# Substitutions in a minibinder against RNA-binding protein S4

The target, RNA-binding protein S4 from Acetobacteraceae: MTAGDAGARDAGPEVGGAEDRDWQRLDKWLWCARVAKTRALCARLVEQGSVRINRQPTDKPHARLRPGDVLTFAVGTRAPVRVWRVRALAGRRGPASEARALYEDLSDPSPPGPFPGATGA

The starting minibinder, 67 residues long: SIVTFTLTAPDGEKVSIDADLEADDEEIARMFEAKFGGKKVVEVEAEDPDEQAYQVGDKTYTFTAEE

The predicted pose of the binder on its target:
């Protein structure tokens, strides 16, 4: 089932510019969120089956990612598994503080505190 | 896994390092800074929003990786 259900993943016409406002390529989003250092490495992570979207494994770097989706992944064999909720799509790969705003870390054991900039929760 | 990371200048100069896929950004930056004699290597926004760039001295390098 490598192709998956392409209909839902490719819904809607291809439009130029920012008209894909409710989804983004998985590999680009991972890169903007600073999961790996280049888009090519992010695509490799996806192709190797290291990423799940909403518990569904994918090997397609162009899989469509939407705000609210939950990603489960690990970078390498030594890193803990991360569970992130997508907060927003990325317009660019910005500094680390901007990248942290793209997601909510659901695997963080810390309780949500007041919002003075601790974990961004 | 070991990945080759390359900074390419507009004049074609290339500087490469080999680092583990899991190396953090600070380690990568330190490895490049050593190649540049200690000059700061600072990520900057590329003209193409889908590309990565780093500023080293007065030059802007394009960042790529090879598996």
């Amino acid at each position: 089932m490598t192709a998956g259900d392409a209909g839902a993943r490719d819904a809607g016409p291809e439009v130029g510019g920012a008209e894909d406002r409710d989804w983004q390529r998985l590999d680009k989003w991972l890169w903007c969120a600073r999961v790996a250092k280049t888009r090519a490495l992010c695509a490799r992570l996806v192709e190797q089956g290291s990423v799940r979207i909403n518990r569904q494994p994918t090997d397609k770097p162009h899989a469509r990612l939407r705000p609210g989706d939950v990603l489960t992944f690990a970078v390498g064999t030594r890193a803990p598994v991360r569970v992130w909720r997508v907060r927003a799509l990325a317009g660019r790969r910005g500094p680390a503080s901007e990248a942290r705003a793209l997601y909510e870390d659901l695997s963080d054991p810390s309780p949500p505190g007041p919002f003075p900039g601790a974990t961004g929760a | 896994s070991i990945v080759t990371f390359t900074l390419t200048a507009p004049d074609g100069e290339k500087v490469s390092i080999d680092a583990d896929l899991e190396a953090d950004d600070e380690e990568i930056a330190r490895m490049f800074e050593a190649k540049f004699g200690g000059k700061k290597v600072v990520e900057v926004e590329a003209e193409d929003p889908d590309e990565q760039a780093y500023q080293v001295g007065d030059k802007t390098y394009t960042f790529t990786a090879e598996e």

The site on the target is rich in positive charge. Its helices present Lys28, Arg39 and Arg44, and its loops add Arg34, Lys37, Arg78, Arg92 and Arg93. Nonpolar surface comes from Trp31, Leu41 and Val75, along with the methyl group of Thr38 and the hydrocarbon stem of Lys37. The starting binder meets the site with a mixture of acidic and hydrophobic side chains.

Each design below is made from the current lead, the best sequence so far, and compared with it. All structures and binding effects are computed rather than measured, so they may be mistaken.

## Glu67 to Gln

Changing the binder's last residue, Glu67, to Gln leaves predicted binding about the same. Both side chains rest against target Arg44. Gln keeps the length of Glu without its charge, which suggests that the charge adds little here. The starting design remains the lead.

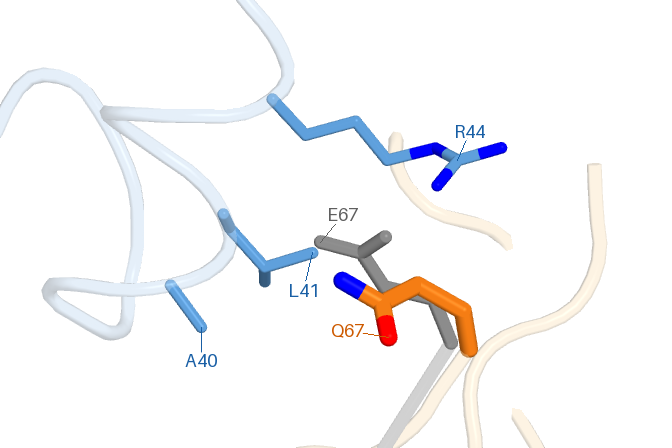
Glu67 to Gln beside target Leu41 and Arg44, with the old side chain in gray, the new one in orange and target residues in blue. In every panel, a dashed line is a polar contact in that particular model; the text counts only contacts that most of the models share.

## Glu22 to Ala, Ile28 to Glu and Thr64 to Ser

Together, Glu22 to Ala, Ile28 to Glu and Thr64 to Ser are predicted to weaken binding. In the lead, the binder's loop residue Glu22 lies against target Val75 and Gly76, hydrogen bonds to the Thr77 backbone and forms a salt bridge with Arg78. Binder Ile28 contacts target Lys37, while Thr64 only grazes target Thr38.

The variant cannot be placed reliably on the target, so its contacts are unknown. Losing the acid at 22 or the hydrophobic group at 28 could be costly, but no substitution can be singled out, and none is kept.

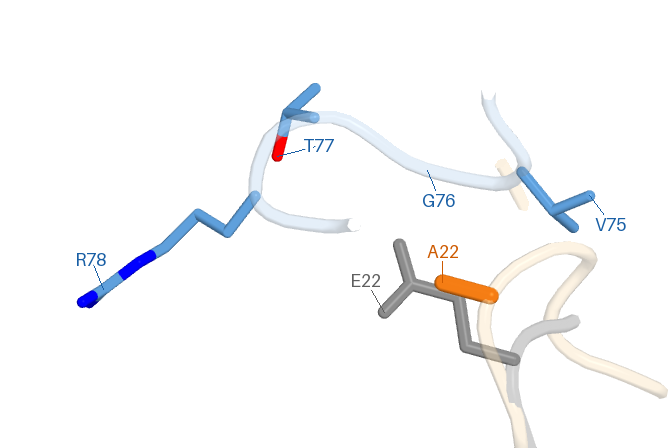
Glu22 to Ala, with target Val75, Gly76, Thr77 and Arg78.

## Glu22 to Asp, Glu51 to Val and Glu67 to Pro

The design combining Glu22 to Asp, Glu51 to Val and Glu67 to Pro is inferior by the score. Its position on the target is uncertain, leaving only the old contacts to reason from. The shorter Asp might reach target Arg78 less easily, and Pro might disturb the contact with target Arg44. Binder Glu51 has only a faint contact with target Trp31 to lose. These effects cannot be separated, and the lead stands.

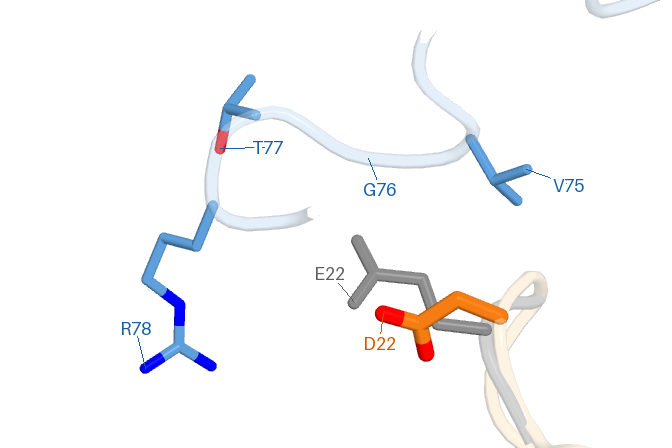
Glu22 to Asp beside the target loop from Val75 to Arg78.

## Glu43 to Asp, Thr64 to Gln and Ala65 to Met

Introducing Glu43 to Asp, Thr64 to Gln and Ala65 to Met is predicted to destabilize the complex. In the lead, Glu43 forms salt bridges with target Arg34 and Arg93, and Ala65, on the binder's fourth strand, sits against target Thr38 and Leu41. The variant shortens the acid and enlarges neighboring strand residues, so lost reach and crowding are both plausible. No dependable model of the complex is available to distinguish them, and the design is set aside.

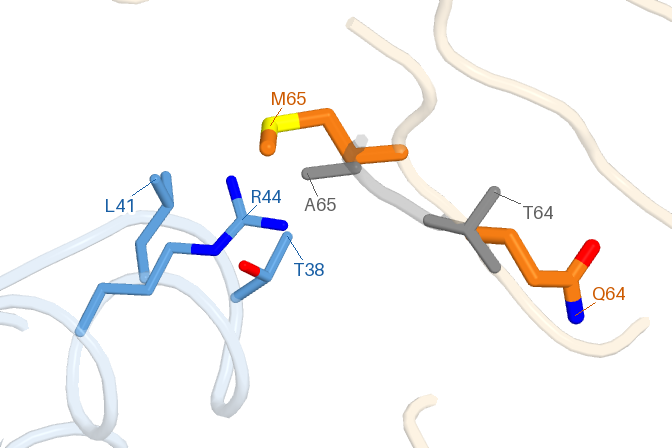
Ala65 to Met and Thr64 to Gln, with target Thr38, Leu41 and Arg44.

## Ile28 to Val

Ile28 to Val is predicted to strengthen binding. This position in the binder's first helix touches target Lys37 before and after. Val is one carbon smaller but still branched and hydrophobic, which suits the stem of a lysine. It may fit more comfortably, although the contacts do not explain the gain. The Val28 design becomes the current lead.

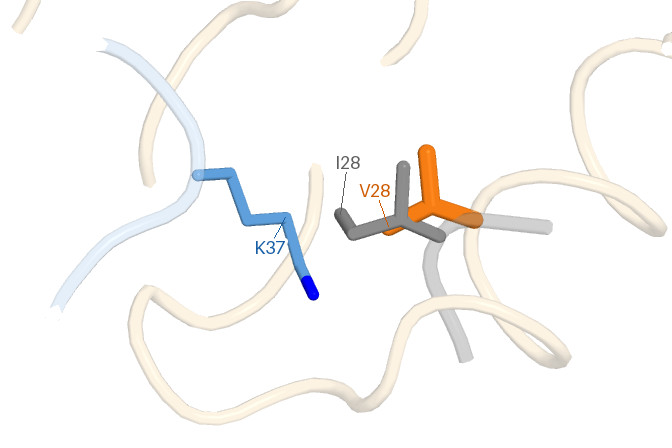
Ile28 to Val next to target Lys37.

## Glu43 to Asp

On its own, Glu43 to Asp is predicted to weaken binding greatly. The lead's Glu43 extends from a loop to pair with target Arg34 and Arg93, whereas the Asp variant has no well-defined bound arrangement. Asp carries the same charge on a side chain one methylene shorter, so the likely problem is where that charge sits. Glu43 is retained.

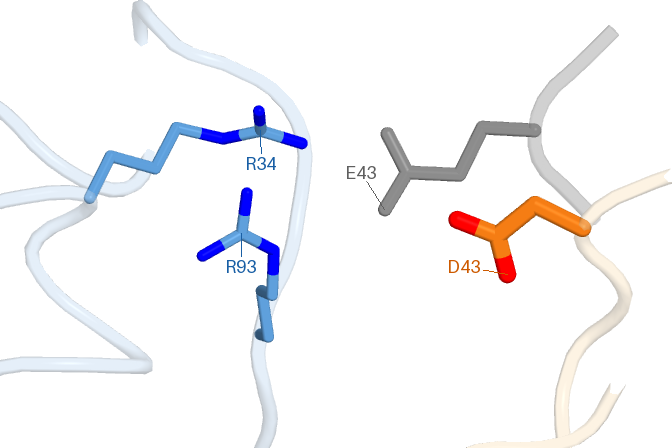
Glu43 to Asp, with target Arg34 and Arg93.

## Glu22 to Phe

With Glu22 changed to Phe, the design is inferior by the score. In the current lead, Glu22 merely brushes target Val75, Gly76, Arg78 and Ala79. Phe makes fuller contact with target Ala36 and Val75, but elsewhere binder Val3 loses its contact with target Leu41. Accommodating the ring may shift the binder, so that a local gain comes at a wider cost. The substitution is dropped.

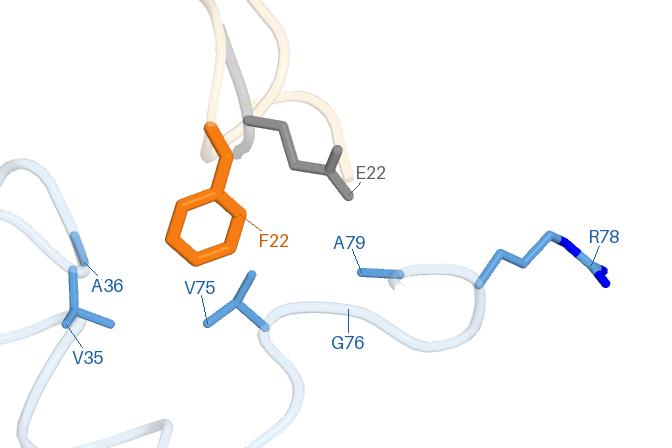
Glu22 to Phe among target Ala36, Val75, Gly76, Arg78 and Ala79.

## Thr64 to Leu

Thr64 to Leu is predicted to destabilize the complex. Thr64 makes only glancing contact with target Thr38, and the variant's placement is unreliable, so the interface offers little explanation. One possibility lies within the binder: Thr branches close to the backbone, a shape that generally suits a strand. The lead keeps Thr64.

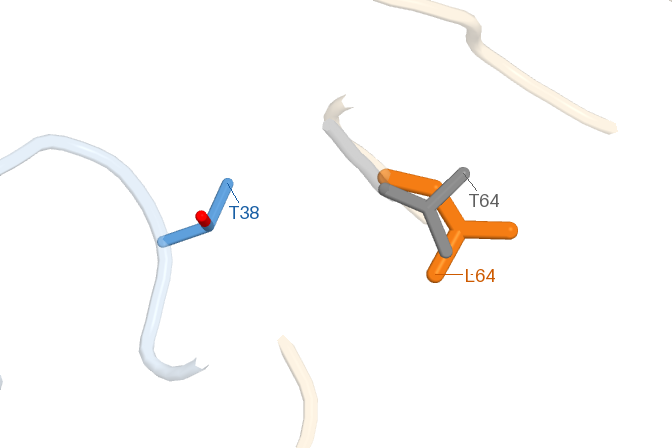
Thr64 to Leu near target Thr38.

## Phe63 to Leu

Changing Phe63 to Leu gives a design that is superior by the score. From the fourth strand, both residues lie against target Lys37 and Thr38, so that contact does not require an aromatic ring. Meanwhile, binder Gln52 gains a hydrogen bond to target Arg93 and gives up its packing against Trp31 and its hydrogen bonds to Trp31 and the Lys37 backbone. The smaller Leu may let the surfaces settle together differently. Leu63 joins Val28 in the current lead.

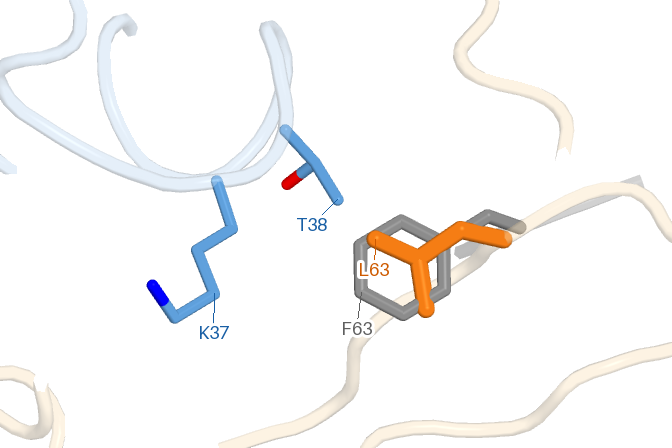
Phe63 to Leu, with target Lys37 and Thr38.

## Glu43 to Gln

Glu43 to Gln is predicted to destabilize the complex severely. In this lead, Glu43 forms a salt bridge with target Arg34; with Gln, no trustworthy bound structure emerges. The amide has similar reach and can hydrogen bond, but it cannot form an ion pair. Taken with the Asp result, this suggests that the position needs both length and negative charge. Glu43 stays.

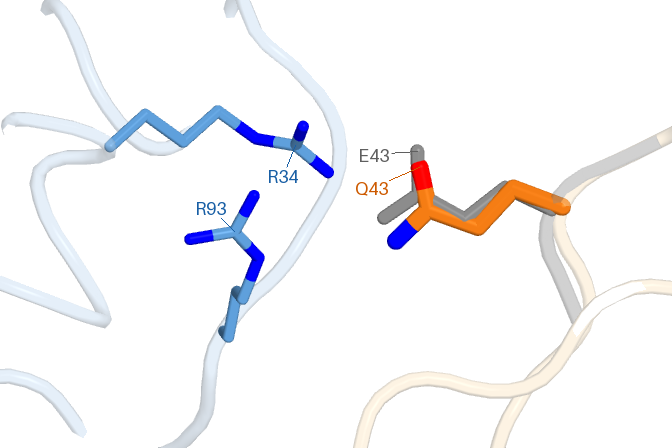
Glu43 to Gln, with the variant laid onto the earlier design's pose beside target Arg34 and Arg93.

## Gln52 to Ala

Trimming Gln52 to Ala is predicted to strengthen binding. This loop residue loses its hydrogen bond to target Arg93, and its new methyl group settles against target Trp31. The backbone of binder Pro49 also gains a hydrogen bond to Trp31. A small side chain plausibly lets the loop approach the indole ring, which may be worth more than a hydrogen bond from a flexible Gln. Ala52 is carried forward.

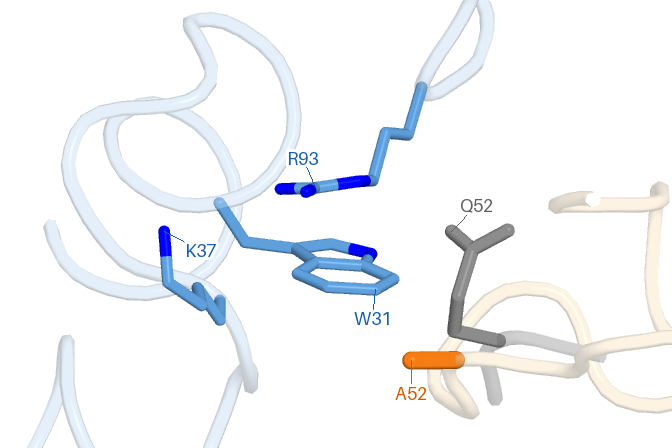
Gln52 to Ala, with target Trp31, Lys37 and Arg93.

## Glu43 to Asp alongside Ala52 and Leu63

Made in the updated lead, Glu43 to Asp is inferior by the score. Here Glu43 pairs with both Arg34 and Arg93 of the target, while Asp keeps only the Arg34 salt bridge. This supports the inference that the longer acid is better able to span the arginines. The lead is unchanged.

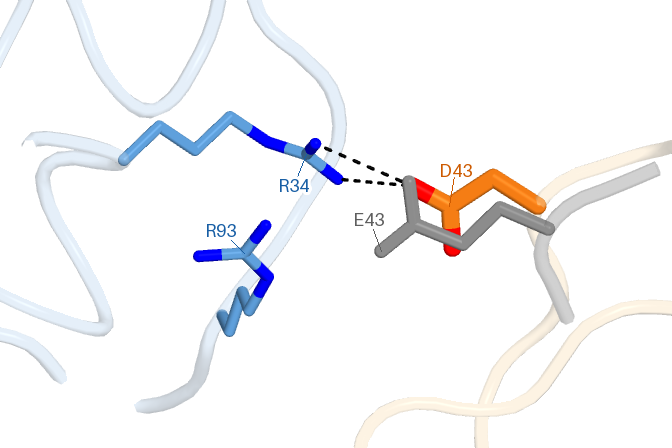
Glu43 to Asp, shown with target Arg34 and Arg93.

## Pro49 to Arg

The substitution of Pro49 to Arg is predicted to weaken binding. The backbone hydrogen bond from this loop position switches from target Trp31 to Lys28. Binder Glu45 also loses its salt bridge with target Arg92, taking up a backbone hydrogen bond with that residue and contacts with target Gly94 and Pro95. Removing Pro may loosen the loop, and Arg brings positive charge toward an already basic surface. Either could contribute, and Pro49 is kept.

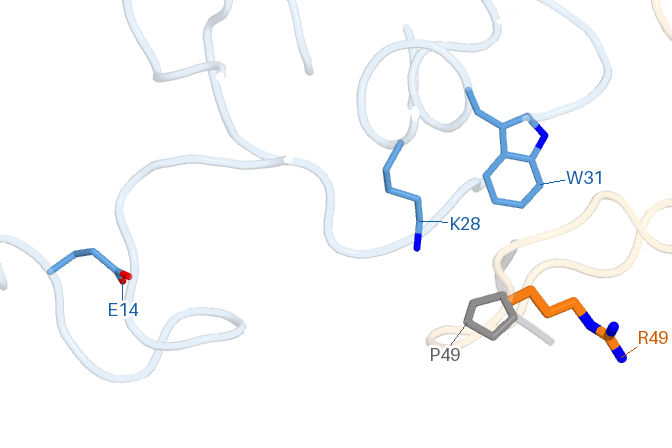
Pro49 to Arg, with target Glu14, Lys28 and Trp31.

## Leu63 to Ala

Cutting Leu63 to Ala is predicted to destabilize the complex. Leu covers target Lys37 and Thr38, whereas Ala just skims Thr38. Since Leu also outranks Phe, the position seems to prefer a hydrophobic side chain of intermediate size. Leu63 remains in the lead.

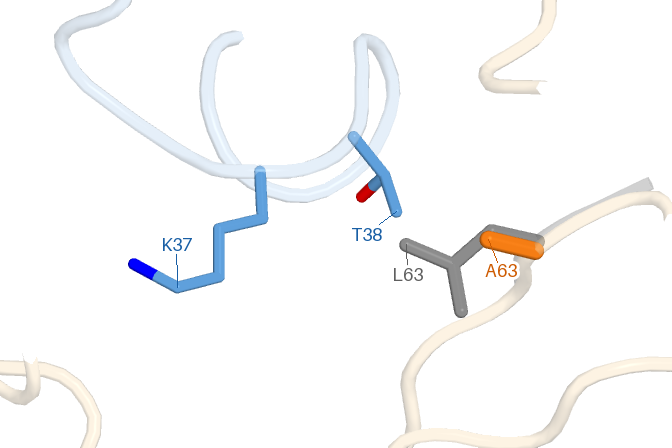
Leu63 to Ala beside target Lys37 and Thr38.

## Phe5 to Tyr, Asp24 to Pro and Glu51 to Val

The combination of Phe5 to Tyr, Asp24 to Pro and Glu51 to Val is superior by the score. On the first strand, Tyr5 lies against target Lys37 and Leu41, as Phe does. Loop positions 24 and 51 remain in marginal contact with target Lys37 and Trp31, respectively, and binder Glu22 gains a contact with target Ala79.

These small changes do not clearly explain the result. Pro might stiffen the loop before the first helix, but the benefit can be assigned only to the group. Val51 also appears in an earlier, inferior combination, so its own effect is unknown. All three enter the current lead.

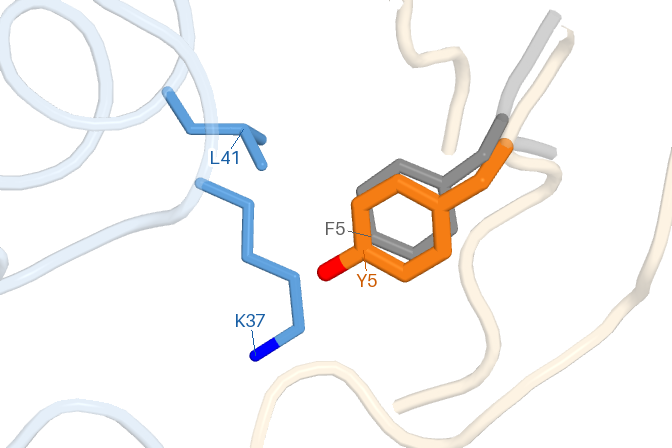
Phe5 to Tyr, with target Lys37 and Leu41.

## Ala65 to Arg

Ala65 to Arg is predicted to weaken binding sharply. Ala sits against target Leu41. Arg keeps that contact and adds target Thr38, but it places a positive charge close to target Arg44. Repulsion probably outweighs the added contact, and bulk may matter too, as the earlier design containing Met65 would allow but cannot establish. Ala65 stays.

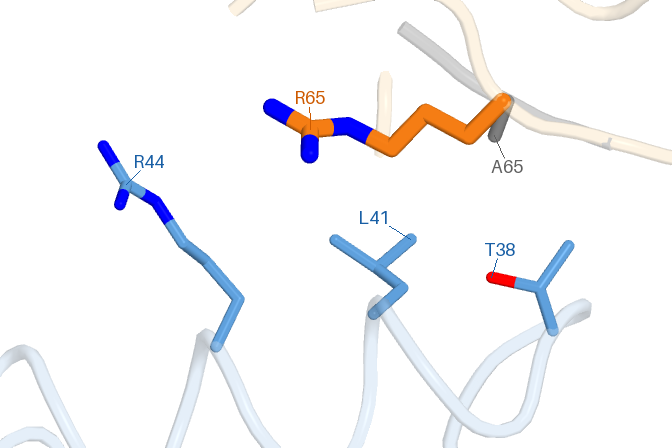
Ala65 to Arg near target Thr38, Leu41 and Arg44.

## Asp20 to Trp, Pro24 to Gln and Ala52 to Tyr

With Asp20 to Trp, Pro24 to Gln and Ala52 to Tyr, the design is far inferior by the score. Asp20, on the second strand, has no consistent target contact, while Trp reaches target Arg78. Gln24, like Pro, hardly meets target Lys37. Tyr52 keeps the contact with target Trp31, leans on Arg93 and hydrogen bonds to Arg34 and Arg93.

Despite these additions, binder Glu43 loses its salt bridge with target Arg93. Tyr may compete with Glu43 for the arginines, although the other substitutions could also be responsible. None is carried forward.

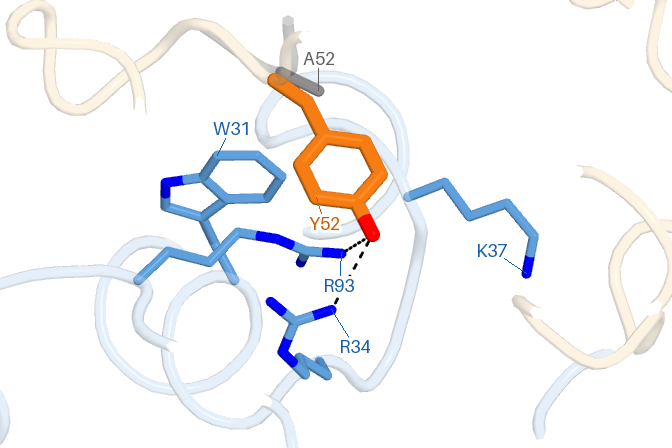
Ala52 to Tyr, with target Trp31, Arg34, Lys37 and Arg93.

## The final design

The highest-ranked sequence in the series: SIVTYTLTAPDGEKVSIDADLEAPDEEVARMFEAKFGGKKVVEVEAEDPDVAAYQVGDKTYTLTAEE

It differs from the start by Phe5 to Tyr, Asp24 to Pro, Ile28 to Val, Glu51 to Val, Gln52 to Ala and Phe63 to Leu. It is far superior to the starting design by the score, and its interface is predicted with confidence.

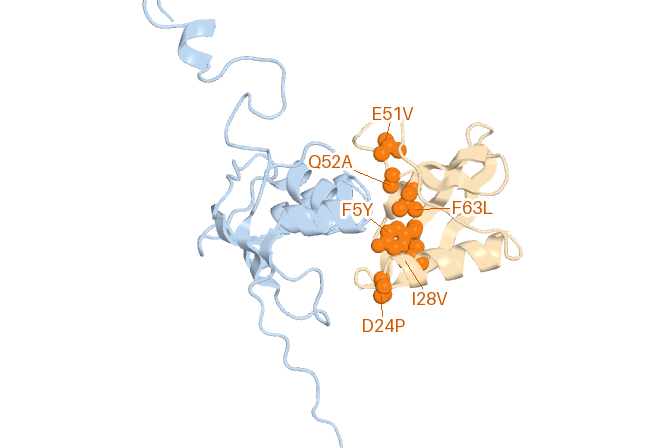
The whole final complex, with the target in pale blue, the binder in pale orange and the side chains that differ from the start as orange spheres.

## What this target wants from a binder

The predictions favor acids placed to meet the target's basic residues. The clearest case is binder Glu43, which bridges target Arg34 and Arg93 and is poorly replaced by either Asp or Gln. In the final model, binder Asp25 also pairs with target Arg34 and Lys37, Glu45 with target Arg92, and Asp50 with target Lys28 and Arg39, although no substitution tests these. Binder Glu67 pairs with target Arg44, but Gln serves about as well in the starting design.

Around target Lys37, Thr38 and Leu41, the predictions favor closely sized hydrophobic groups: Val at binder position 28, Leu at 63 and Ala at 65, with an aromatic ring at 5 throughout. Binder Leu21 adds contact with target Leu41 and Val75, and the Ala23 backbone hydrogen bonds to target Lys37. Beside target Trp31, the preferred binder loop has Pro at 49 and a small Ala at 52.

The changes to avoid are shortening or neutralizing Glu43, placing Arg at 49 or 65, shrinking Leu63 to Ala, and putting Phe at 22 or Leu at 64. Several lower-ranked designs gain contacts while losing a salt bridge or bringing like charges together, so the predictions favor preserving the charge pairing over simply touching more of the target.